# An antibody Fv against a MarR family regulator, one trial at a time

The target is a MarR family winged helix-turn-helix transcriptional regulator from *Francisella noatunensis*, and the sequence used here may be one domain of it. Proteins of this family typically control genes by binding DNA.

Target sequence: MLLDKFTNLSQQWRRINALWYKIFMNYLEQRNFTYTESIVLLATLSLNKPSKSDISKYMRCEPQSITRAINSLVSKKLLQRYIDSQDKRVVRFTLT

The binder is an antibody Fv, a heavy and a light variable domain. Its residues carry the prefixes H: and L:, while target residues have no prefix. Numbering simply runs along each chain as shown, not by an antibody scheme.

Starting design, VH then VL: VH: QVQLVQSGPEVKKPGASVKVSCKASGYTSTFYLDSWVRQAPGQGLEWLGWISAELREANYAQKFQGRVTMTTDTSTSTASMELRSLRSDDTAVYYCARTDPDDFEDGEYSLGGGFDPWGQGTLVTVSS VL: DIQMTQSPVSLSASVGDRVTITCRASQSIRKYLNWYQQKPGRAPKLLIYYASNLQTGGPSRFSGRGSETEFSLTISSLQPEDFATYYCQQTYSLPWTFGQGTKLEIK

Here is the predicted structure of the unmutated complex.
């Protein structure tokens, strides 16, 4: 009974996350975003104020491969660049 | 290709201010840094600071903090540097120079790219 | 502030010589070092960025090496147009700083 409840809650949690992801991705695709742009947005939401290096590590890619997606999202006013308050060598991103 | 064209020479008295402008032309990305560098006659290069419209931030070398103000006007593609309370040892050629962080492609400290292009330089002479 | 020290301060060489200019940082700057060439009356020109990358359109006889605190610029076969002053620059930590320069003169 306790194990059954734990298993059921775990599966419902997974289902809720999968539905949220699908809804969010479908919304982004309807607004004409590329796959890479969508994953960059999700990475930024998940990581909370990441650097470009943090985003690329999350996506398991090189920083260069996301440059165009980042620039596109900034031009669409969906991402914003800013300087890290503690290290002025680091550029970080936030959702607008 | 981006080109940087600076305003003409200035002659000033000690205690005055000078404003040097730098206009960009040609194709450019939306993310870039504009740095100001000076060179006194017969001397080396000295960095004054940088400004970025996209980052909404300027950073000045401590030596010039309080005397320098950098601004940008994206509608005219013009960066400006104002140096106040001029002294005779401020006599120098002042350069603007640009860094495109995306061309650097390092991914970690992208603001640390090389300066390319440079403006032609603006001679500022401070004499009594 | 990170201090950049170039060596030698000046150098005389003949066309065709192999020339090496060094640059030392007062602390580690990893590979955040640029090299510039400046001719009299002209703005500096970027030659090398990130210690070893030749700028697009730069002559292949120029090469950069080094990391951390010790760096060098090498010209494999000196040409008449290479007589100029050369500057290193660190872009690892603010304020960004230049070396004092190395003047390369014809012998």
């Amino acid at each position: 009974m306790l194990l059954d409840k734990f298993t059921n809650l775990s599966q419902q949690w997974r289902r809720i996350n999968a539905l949220w992801y699908k809804i969010f991705m479908n919304y982004l695709e309807q607004r004409n975003f590329t796959y890479t742009e969508s994953i960059v947005l999700l990475a930024t939401l998940s990581l909370n104020k990441p650097s470009k290096s943090d985003i690329s590590k999350y996506m398991r890619c090189e920083p260069q491969s996301i440059t165009r997606a980042i620039n596109s999202l900034v031009s669409k006013k969906l991402l914003q660049r800013y300087i890290d308050s503690q290290d002025k060598r680091v550029v970080r991103f936030t959702l607008t | 290709q981006v080109q940087l064209v600076q305003s003409g020479p200035e002659v000033k008295k000690p205690g005055a201010s000078v404003k040097v402008s730098c206009k960009a032309s040609g194709y450019t990305s939306t993310f870039y840094l504009d740095s100001w560098v000076r060179q006194a006659p017969g001397q080396g290069l000295e960095w004054l600071g940088w400004i970025s419209a996209e980052l909404r931030e300027a950073n000045y070398a401590q030596k010039f903090q309080g005397r320098v103000t950098m601004t940008t006007d994206t509608s005219t593609s013009t960066a400006s540097m104002e140096l106040r309370s001029l002294r005779s040892d401020d006599t120098a050629v002042y350069y603007c120079a640009r860094t495109d962080p995306d061309d650097f492609e390092d991914g970690e400290y992208s603001l640390g790219g090389g300066f390319d292009p440079w403006g032609q330089g603006t001679l500022v002479t401070v004499s009594s | 502030d990170i201090q950049m020290t170039q060596s030698p301060v000046s150098l005389s060489a003949s066309v065709g010589d192999r020339v090496t200019i060094t640059c030392r940082a007062s602390q580690s700057i990893r590979k955040y070092l640029n090299w510039y060439q400046q001719k009299p009356g002209r703005a500096p020109k970027l030659l090398i960025y990130y210690a070893s990358n030749l700028q697009t359109g730069g002559p292949s006889r120029f090469s950069g090496r080094g990391s951390e605190t010790e760096f060098s610029l090498t010209i494999s076969s000196l040409q008449p147009e290479d007589f100029a002053t050369y500057y290193c620059q660190q872009t690892y930590s603010l304020p960004w700083t230049f070396g004092q320069g190395t003047k390369l003169e014809i012998k």

Every structure and ranking below was computed by a model that scores interfaces; nothing was measured in a laboratory.

In its modelled pose, the starting design sat mostly on two target strands and the loop between them, from Gln80 to Val91. This surface mixes nonpolar residues (Ile83, Val91) with positive ones (Arg81, Lys88, Arg89). CDR-H2 did much of the work: H:Leu55 covered Arg81, Tyr82, Ile83 and Val91, H:Trp50 rested on Ile83, H:Glu54 formed a salt bridge with Arg81, and H:Glu57 formed one with Lys88. H:Arg56 hydrogen-bonded to the backbone of Arg81. From CDR-H1, H:Phe31 lay against Arg81. CDR-H3 reached the helices through H:Asp102, near Thr67 and Asn71, and H:Glu105, near Gln64, while H:Tyr109 met Arg89 and Val90 and H:Leu111 met Val91. The light chain contributed a hydrogen bond from L:Tyr92 to Arg89.

Each trial was compared with the baseline, meaning the best design so far. A swap was carried forward only if its design ranked higher.

## 1. Glutamate in place of H:Leu111

This design ranked far lower than the baseline, which stayed as it was. In the baseline, H:Leu111 in CDR-H3 rested against the target's Val91. With glutamate there, the model could not settle on a trustworthy pose, so no new contacts can be read. A likely reason is that a charged side chain is a poor partner for nonpolar valine.

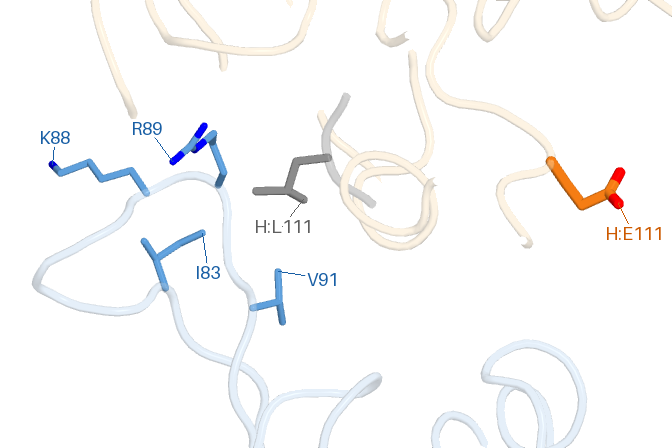
Glutamate (orange) in place of H:Leu111 (gray), laid onto the earlier pose, with the target's Ile83, Lys88, Arg89 and Val91 in blue. Dashes in these pictures mark polar contacts in a single prediction; the text counts only contacts that most of the models share.

## 2. Asparagine in place of H:Leu111

This swap also ranked far lower, and the baseline was kept. Asparagine is polar but carries no charge, yet the model again gave no pose worth trusting. Taken with the glutamate result, this suggests that charge was not the whole problem: losing the nonpolar side chain beside Val91 was probably costly in itself.

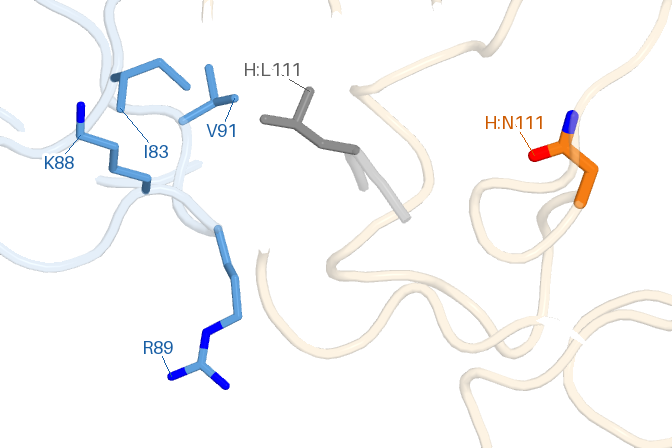
Asparagine in place of H:Leu111, laid onto the earlier pose, near the target's Ile83, Lys88, Arg89 and Val91.

## 3. Threonine in place of H:Phe31, with phenylalanine in place of H:Leu55

The pair ranked far lower, leaving the baseline unchanged. H:Phe31 had covered Arg81, and H:Leu55 had touched Arg81, Tyr82, Ile83 and Val91. Neither replacement could be placed with confidence. Threonine gives up an aromatic ring and phenylalanine is bulkier than leucine, so either change might have hurt, but the two were made together and the trial cannot separate them.

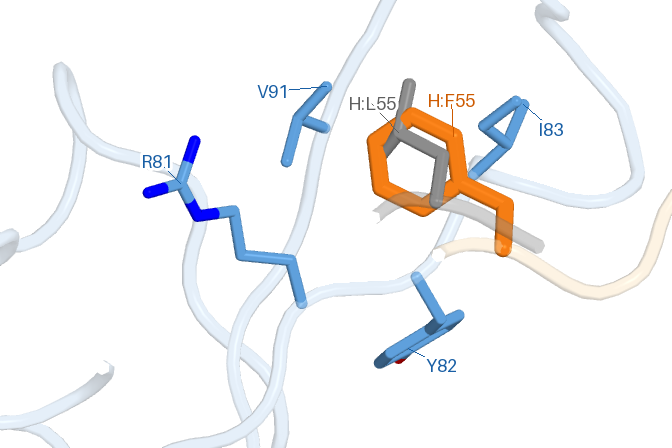
Phenylalanine in place of H:Leu55, near the target's Arg81, Tyr82, Ile83 and Val91.

## 4. Threonine in place of H:Leu55, with glutamate in place of H:Asp102

This pair ranked lower, and the baseline stayed. The whole pose shifted. H:Thr55 kept only Tyr82 of the four residues leucine had covered, and H:Glu102 held no steady contact where aspartate had met Thr67 and hydrogen-bonded to Asn71. There were gains: H:Thr30 hydrogen-bonded to Arg81, H:Phe31 reached Ile83, and H:Asp103 reached Lys52. Against them, H:Glu54, H:Glu57 and H:Tyr109 lost packing on Arg81, Ile83 and Arg89 respectively. Threonine's smaller side chain offers less nonpolar cover, which may have contributed, but the blame cannot be divided between the swaps.

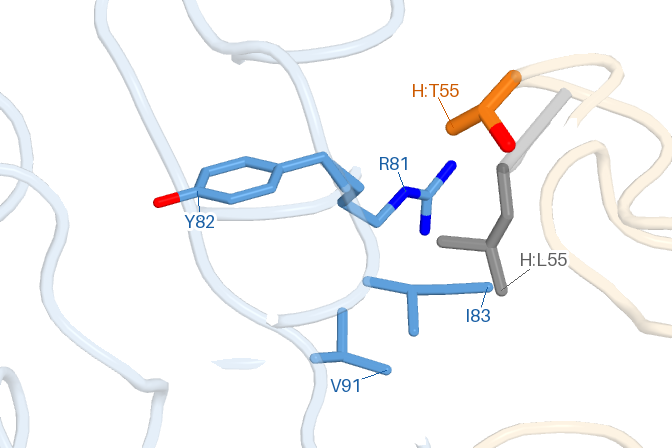
Threonine in place of H:Leu55, near the target's Arg81, Tyr82, Ile83 and Val91.

## 5. Leucine in place of H:Tyr109

The design ranked about level with the baseline, so the swap was not carried forward. Tyrosine had lain against Arg89 and Val90; leucine kept Arg89 but lost Val90. Its neighbors picked up contacts, with H:Ser110 forming a backbone-to-backbone hydrogen bond with Arg89 and touching Val91, and H:Leu111 meeting Arg89. These gains may have offset the smaller side chain.

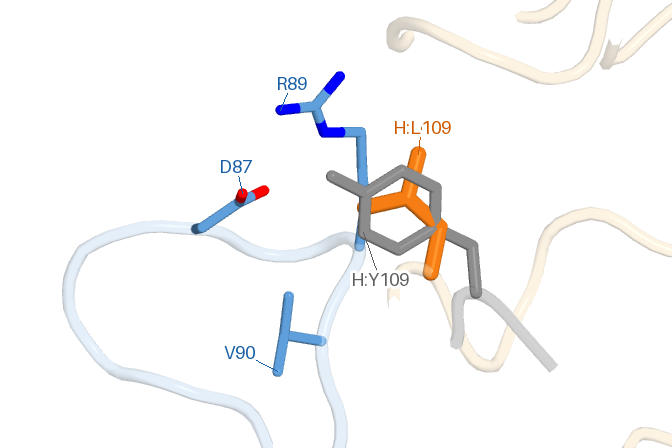
Leucine in place of H:Tyr109, near the target's Asp87, Arg89 and Val90.

## 6. Proline in place of H:Glu57

This one ranked lower, and the baseline was kept. H:Glu57 had touched Ile83 and formed a salt bridge with Lys88, whereas proline made no steady contact with the target. H:Leu55 also lost Val91. New contacts from H:Tyr109 and L:Tyr92 to Arg89, and from H:Leu111 to Ile83, did not make up the difference. Proline has neither a charge to pair with lysine nor a large side chain to cover it, which probably explains much of the loss.

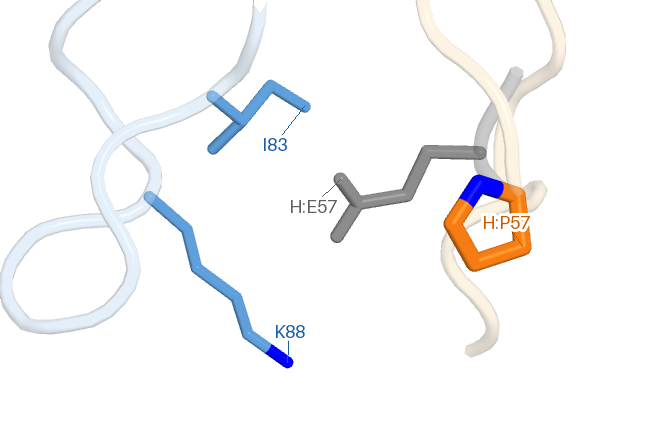
Proline in place of H:Glu57, near the target's Ile83 and Lys88.

## 7. Phenylalanine in place of L:Leu94

The design ranked higher and became the new baseline. L:Leu94, in CDR-L3, had made only slight contact with Lys88. Phenylalanine lay against both Lys88 and Arg89. Elsewhere, H:Glu105 gained a salt bridge with Lys52 and a hydrogen bond to Thr67. An aromatic ring can pack well against positively charged side chains, a plausible reason for the gain.

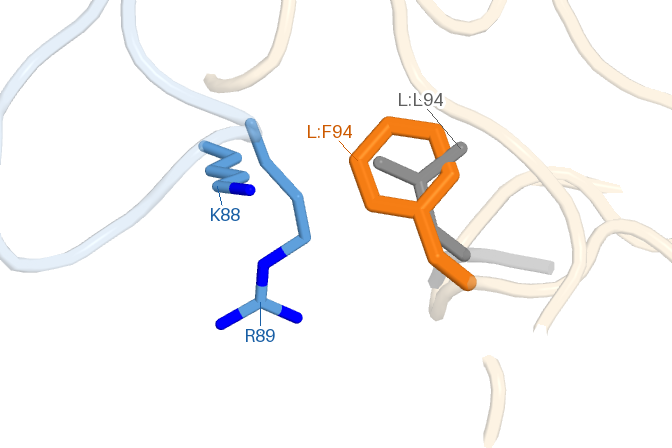
Phenylalanine in place of L:Leu94, near the target's Lys88 and Arg89.

## 8. Glutamate in place of H:Tyr109

This swap ranked far lower, so the baseline from trial 7 stood. The pose shifted, and H:Glu109 left Arg89 and Val90 for Lys52 and Val91, adding a salt bridge with Arg81 and a backbone-to-backbone hydrogen bond with Val91. H:Phe31 reached Val91, and H:Glu108 found Ser51 and Ser53. But H:Glu57 lost Ile83, and H:Asp102 lost both Thr67 and Asn71. The new salt bridge evidently did not compensate, perhaps because glutamate cannot replace tyrosine's nonpolar, aromatic surface.

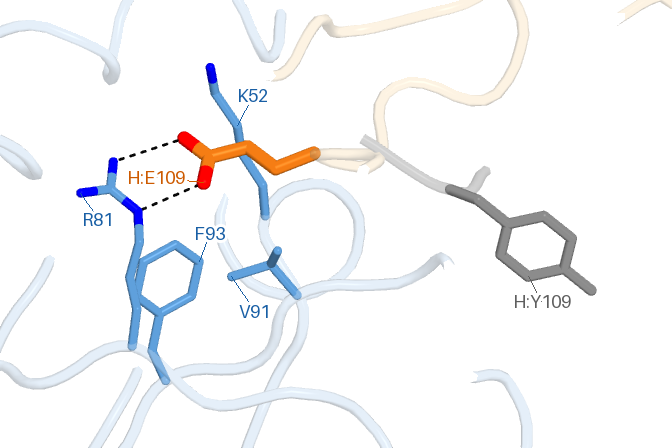
Glutamate in place of H:Tyr109, with the old binder laid onto the new pose, near the target's Lys52, Arg81, Val91 and Phe93.

## 9. Asparagine in place of H:Arg56, with phenylalanine in place of H:Leu111

The pair ranked far lower, and the baseline did not change. H:Asn56 had no steady contact, losing arginine's packing on Gln80 and its hydrogen bond to the backbone of Arg81. H:Phe111, by contrast, touched Ile83 and Val91 and gained a backbone-to-backbone hydrogen bond with Arg89. The pose shifted too: H:Asp103 took up a salt bridge with Lys52 as H:Asp102 lost its own, along with Thr67. H:Phe31 gained Val91, while H:Glu57 lost Ile83. Asparagine's shorter side chain may be part of the reason, but the trial does not isolate either swap.

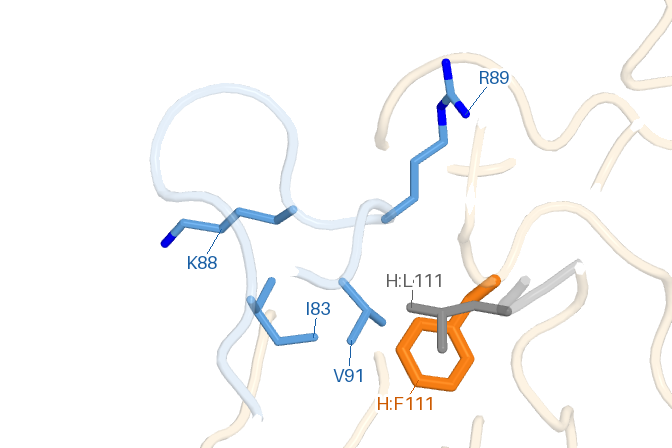
Phenylalanine in place of H:Leu111, near the target's Ile83, Lys88, Arg89 and Val91.

## 10. Tryptophan in place of H:Tyr109

This design ranked far lower, and the baseline held. Tryptophan is aromatic like the tyrosine it replaced, yet the model could not place it reliably against Arg89 and Val90. Since the smaller leucine had ranked about level here, size is a reasonable suspect: the larger ring system may not fit.

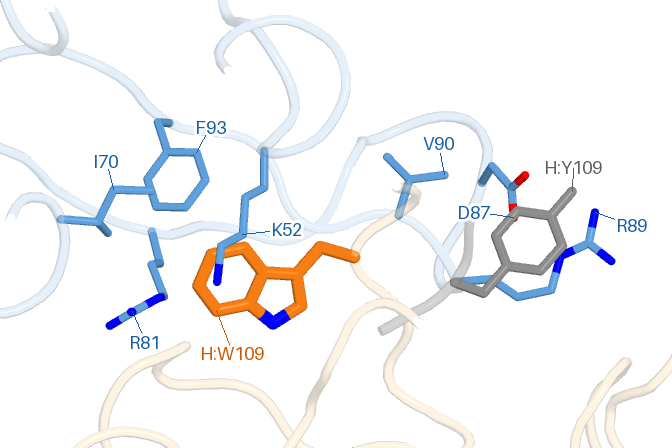
Tryptophan in place of H:Tyr109, laid onto the earlier pose, near the target's Arg81, Arg89, Val90 and Phe93.

## 11. Tryptophan in place of H:Phe31

Here the design ranked higher and became the new baseline. Phenylalanine had covered Arg81 alone; tryptophan covered Arg81 and also reached Val91. The cost was a salt bridge between H:Asp102 and Arg81. The larger aromatic surface probably suits this spot, where a positive residue lies close to a nonpolar one.

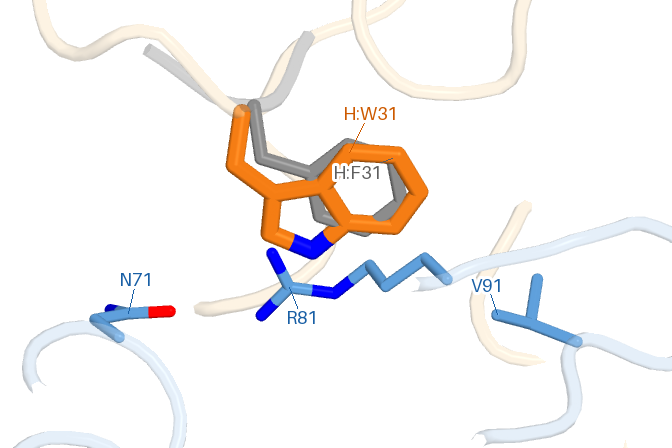
Tryptophan in place of H:Phe31, near the target's Asn71, Arg81 and Val91.

## 12. Asparagine in place of H:Asp106

This swap ranked lower and was not kept. Neither aspartate nor asparagine made steady contact with the target at this CDR-H3 position. The changes came elsewhere: H:Glu105 lost its salt bridge with Lys52 and its hydrogen bond to Thr67, and H:Arg56 lost Gln80, while H:Ser110 gained Val91. The losses at H:Glu105 fit the lower rank, but the contacts do not show why a swap next door would cause them.

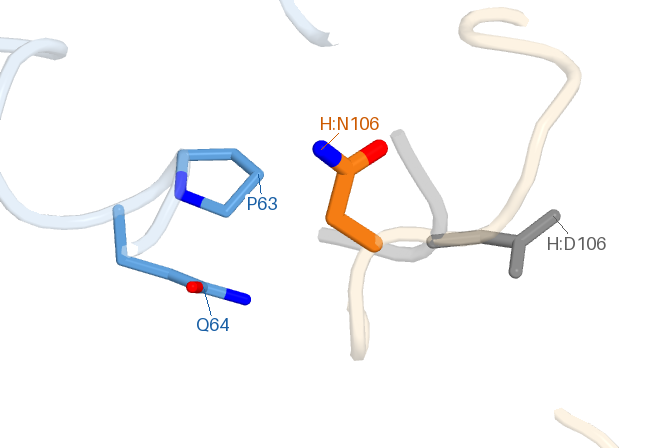
Asparagine in place of H:Asp106, near the target's Pro63 and Gln64.

## 13. Glutamate in place of L:Phe94

The design ranked lower, and the baseline stayed. Phenylalanine had rested on Lys88, but glutamate made no steady contact, despite a charge opposite to lysine's. L:Tyr92 gained a hydrogen bond and packing with Arg89, while H:Arg56 lost Gln80 and H:Glu57 lost Ile83. Opposite charge alone seems not to have replaced the aromatic cover.

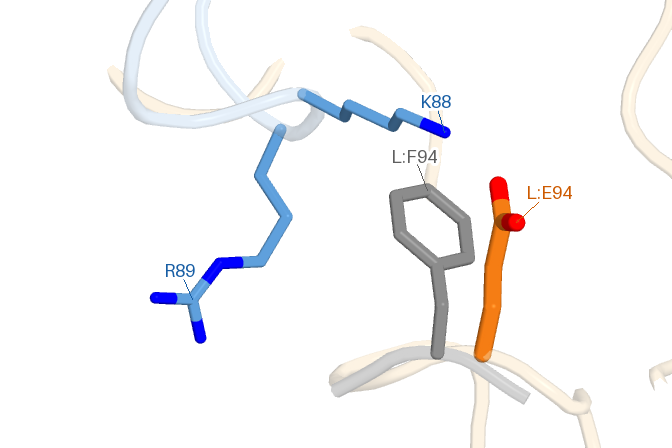
Glutamate in place of L:Phe94, near the target's Lys88 and Arg89.

## 14. Glutamine in place of H:Trp31

This swap ranked far lower, so tryptophan stayed in the baseline. Tryptophan had covered Arg81 and Val91, and with glutamine the model found no dependable pose. Glutamine is polar and lacks an aromatic ring, so it was probably a weak substitute beside Val91.

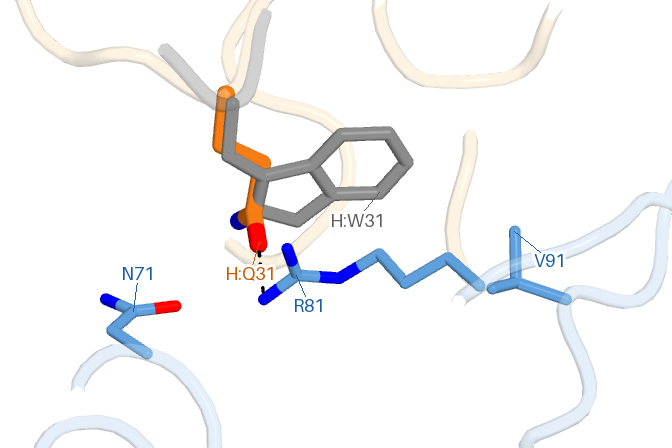
Glutamine in place of H:Trp31, near the target's Asn71, Arg81 and Val91.

## 15. Phenylalanine in place of H:Tyr109

The result was about level with the baseline, which was retained. Phenylalanine met the same two target residues as tyrosine, Arg89 and Val90. The two side chains differ only by a hydroxyl group, which therefore seems to matter little to the prediction here.

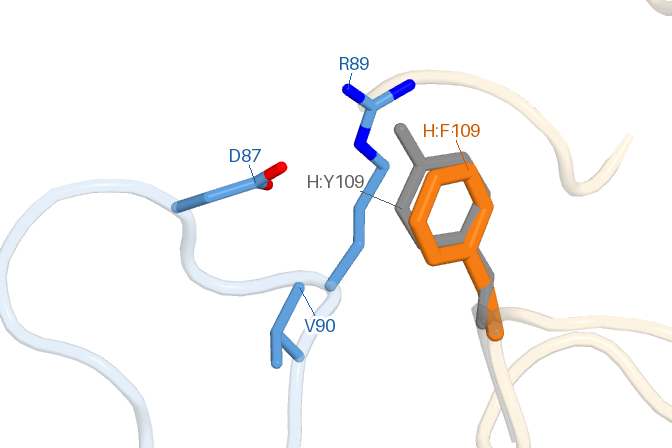
Phenylalanine in place of H:Tyr109, near the target's Asp87, Arg89 and Val90.

## 16. Tyrosine in place of H:Glu57, with tyrosine in place of L:Phe94

The pair ranked higher, and both swaps entered the new baseline. H:Glu57 had touched only Ile83 in the previous baseline; tyrosine covered Ile83 and Lys88. L:Tyr94 kept Lys88, added Arg89, and hydrogen-bonded to the backbone of Lys88. H:Leu55 also gained Val91. Tyrosine combines an aromatic ring with a polar hydroxyl, which plausibly suits this mixed surface, though the trial cannot say which swap helped more, or whether both did.

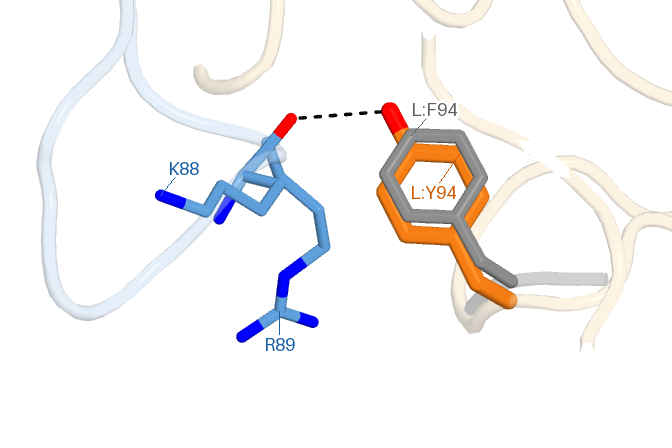
Tyrosine in place of L:Phe94, near the target's Lys88 and Arg89.

## 17. Aspartate in place of L:Tyr92

This design ranked about level, and the baseline from trial 16 remained. The hydrogen bond to Arg89 came from the backbone of L:Tyr92, and it survived with aspartate in place. L:Arg30 now sat close to Arg89, a pairing of like charges. Because the bond did not depend on the side chain, its replacement may have mattered little.

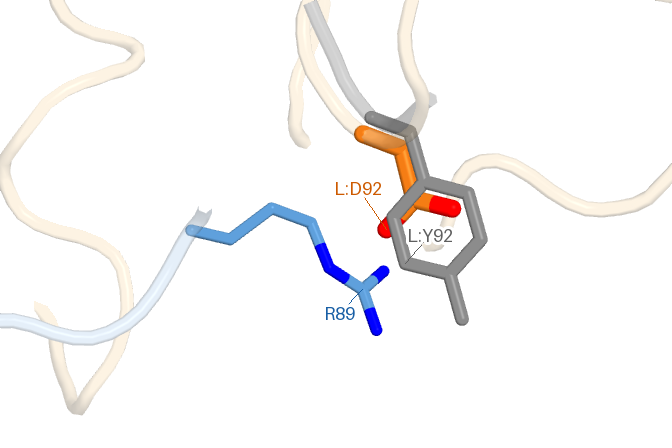
Aspartate in place of L:Tyr92, near the target's Arg89.

## The final design

The best design overall was the one from trial 16, which ranked far higher than the starting design. It differs from the start by H:Trp31, H:Tyr57 and L:Tyr94, and its interface was modelled with confidence.

Final design, VH then VL: VH: QVQLVQSGPEVKKPGASVKVSCKASGYTSTWYLDSWVRQAPGQGLEWLGWISAELRYANYAQKFQGRVTMTTDTSTSTASMELRSLRSDDTAVYYCARTDPDDFEDGEYSLGGGFDPWGQGTLVTVSS VL: DIQMTQSPVSLSASVGDRVTITCRASQSIRKYLNWYQQKPGRAPKLLIYYASNLQTGGPSRFSGRGSETEFSLTISSLQPEDFATYYCQQTYSYPWTFGQGTKLEIK

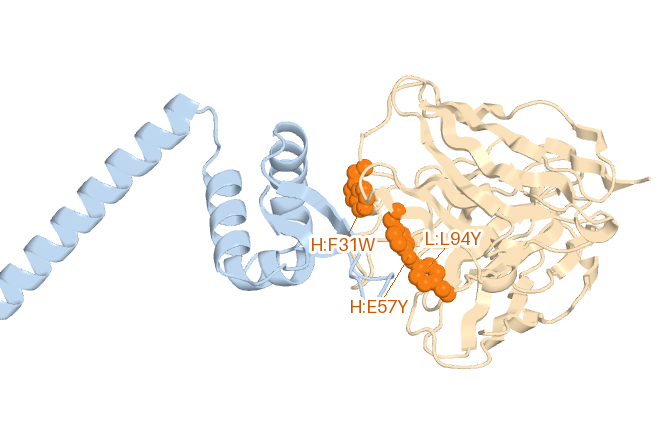
The whole final complex, with the target in pale blue, the binder in pale orange, and the side chains that differ from the start as orange spheres.

## What this target wants from a binder

The predictions favor broad, mostly aromatic cover over the strands and their loop, anchored by acidic residues that reach toward the helices.

At H:31, over Arg81 and Val91, tryptophan ranked above phenylalanine, and glutamine did badly. At L:94, beside Lys88 and Arg89, phenylalanine ranked above both leucine and glutamate. Tyrosine there is promising, but it arrived together with tyrosine at H:57, so neither has been proven alone. Proline at H:57 is best avoided.

H:111 calls for a nonpolar side chain against Val91. Leucine served well, while glutamate and asparagine ranked far lower; phenylalanine was tried only alongside another swap and remains unsettled. Leucine also looks sound at H:55, though its alternatives were likewise tested only in pairs. H:109 accepts tyrosine, phenylalanine or leucine about equally, but not glutamate or tryptophan.

Charge appears to help in particular places. In the final model, H:Glu54 pairs with Arg81, while H:Asp102 and H:Glu105 pair with Lys52. None of these was tested by a swap of its own, so the case for keeping them rests on their contacts. The same is true of H:Trp50 on Ile83 and, since it was changed only in a pair, of H:Arg56 at Gln80 and Arg81. H:Asp106 is worth keeping too, although the reason is unclear. L:92 looks more tolerant, since its backbone makes the contact.

The main thing to avoid is trading nonpolar or aromatic cover for charge simply because the target is rich in lysine and arginine. At H:109 and L:94, glutamate ranked below the aromatic residue it replaced.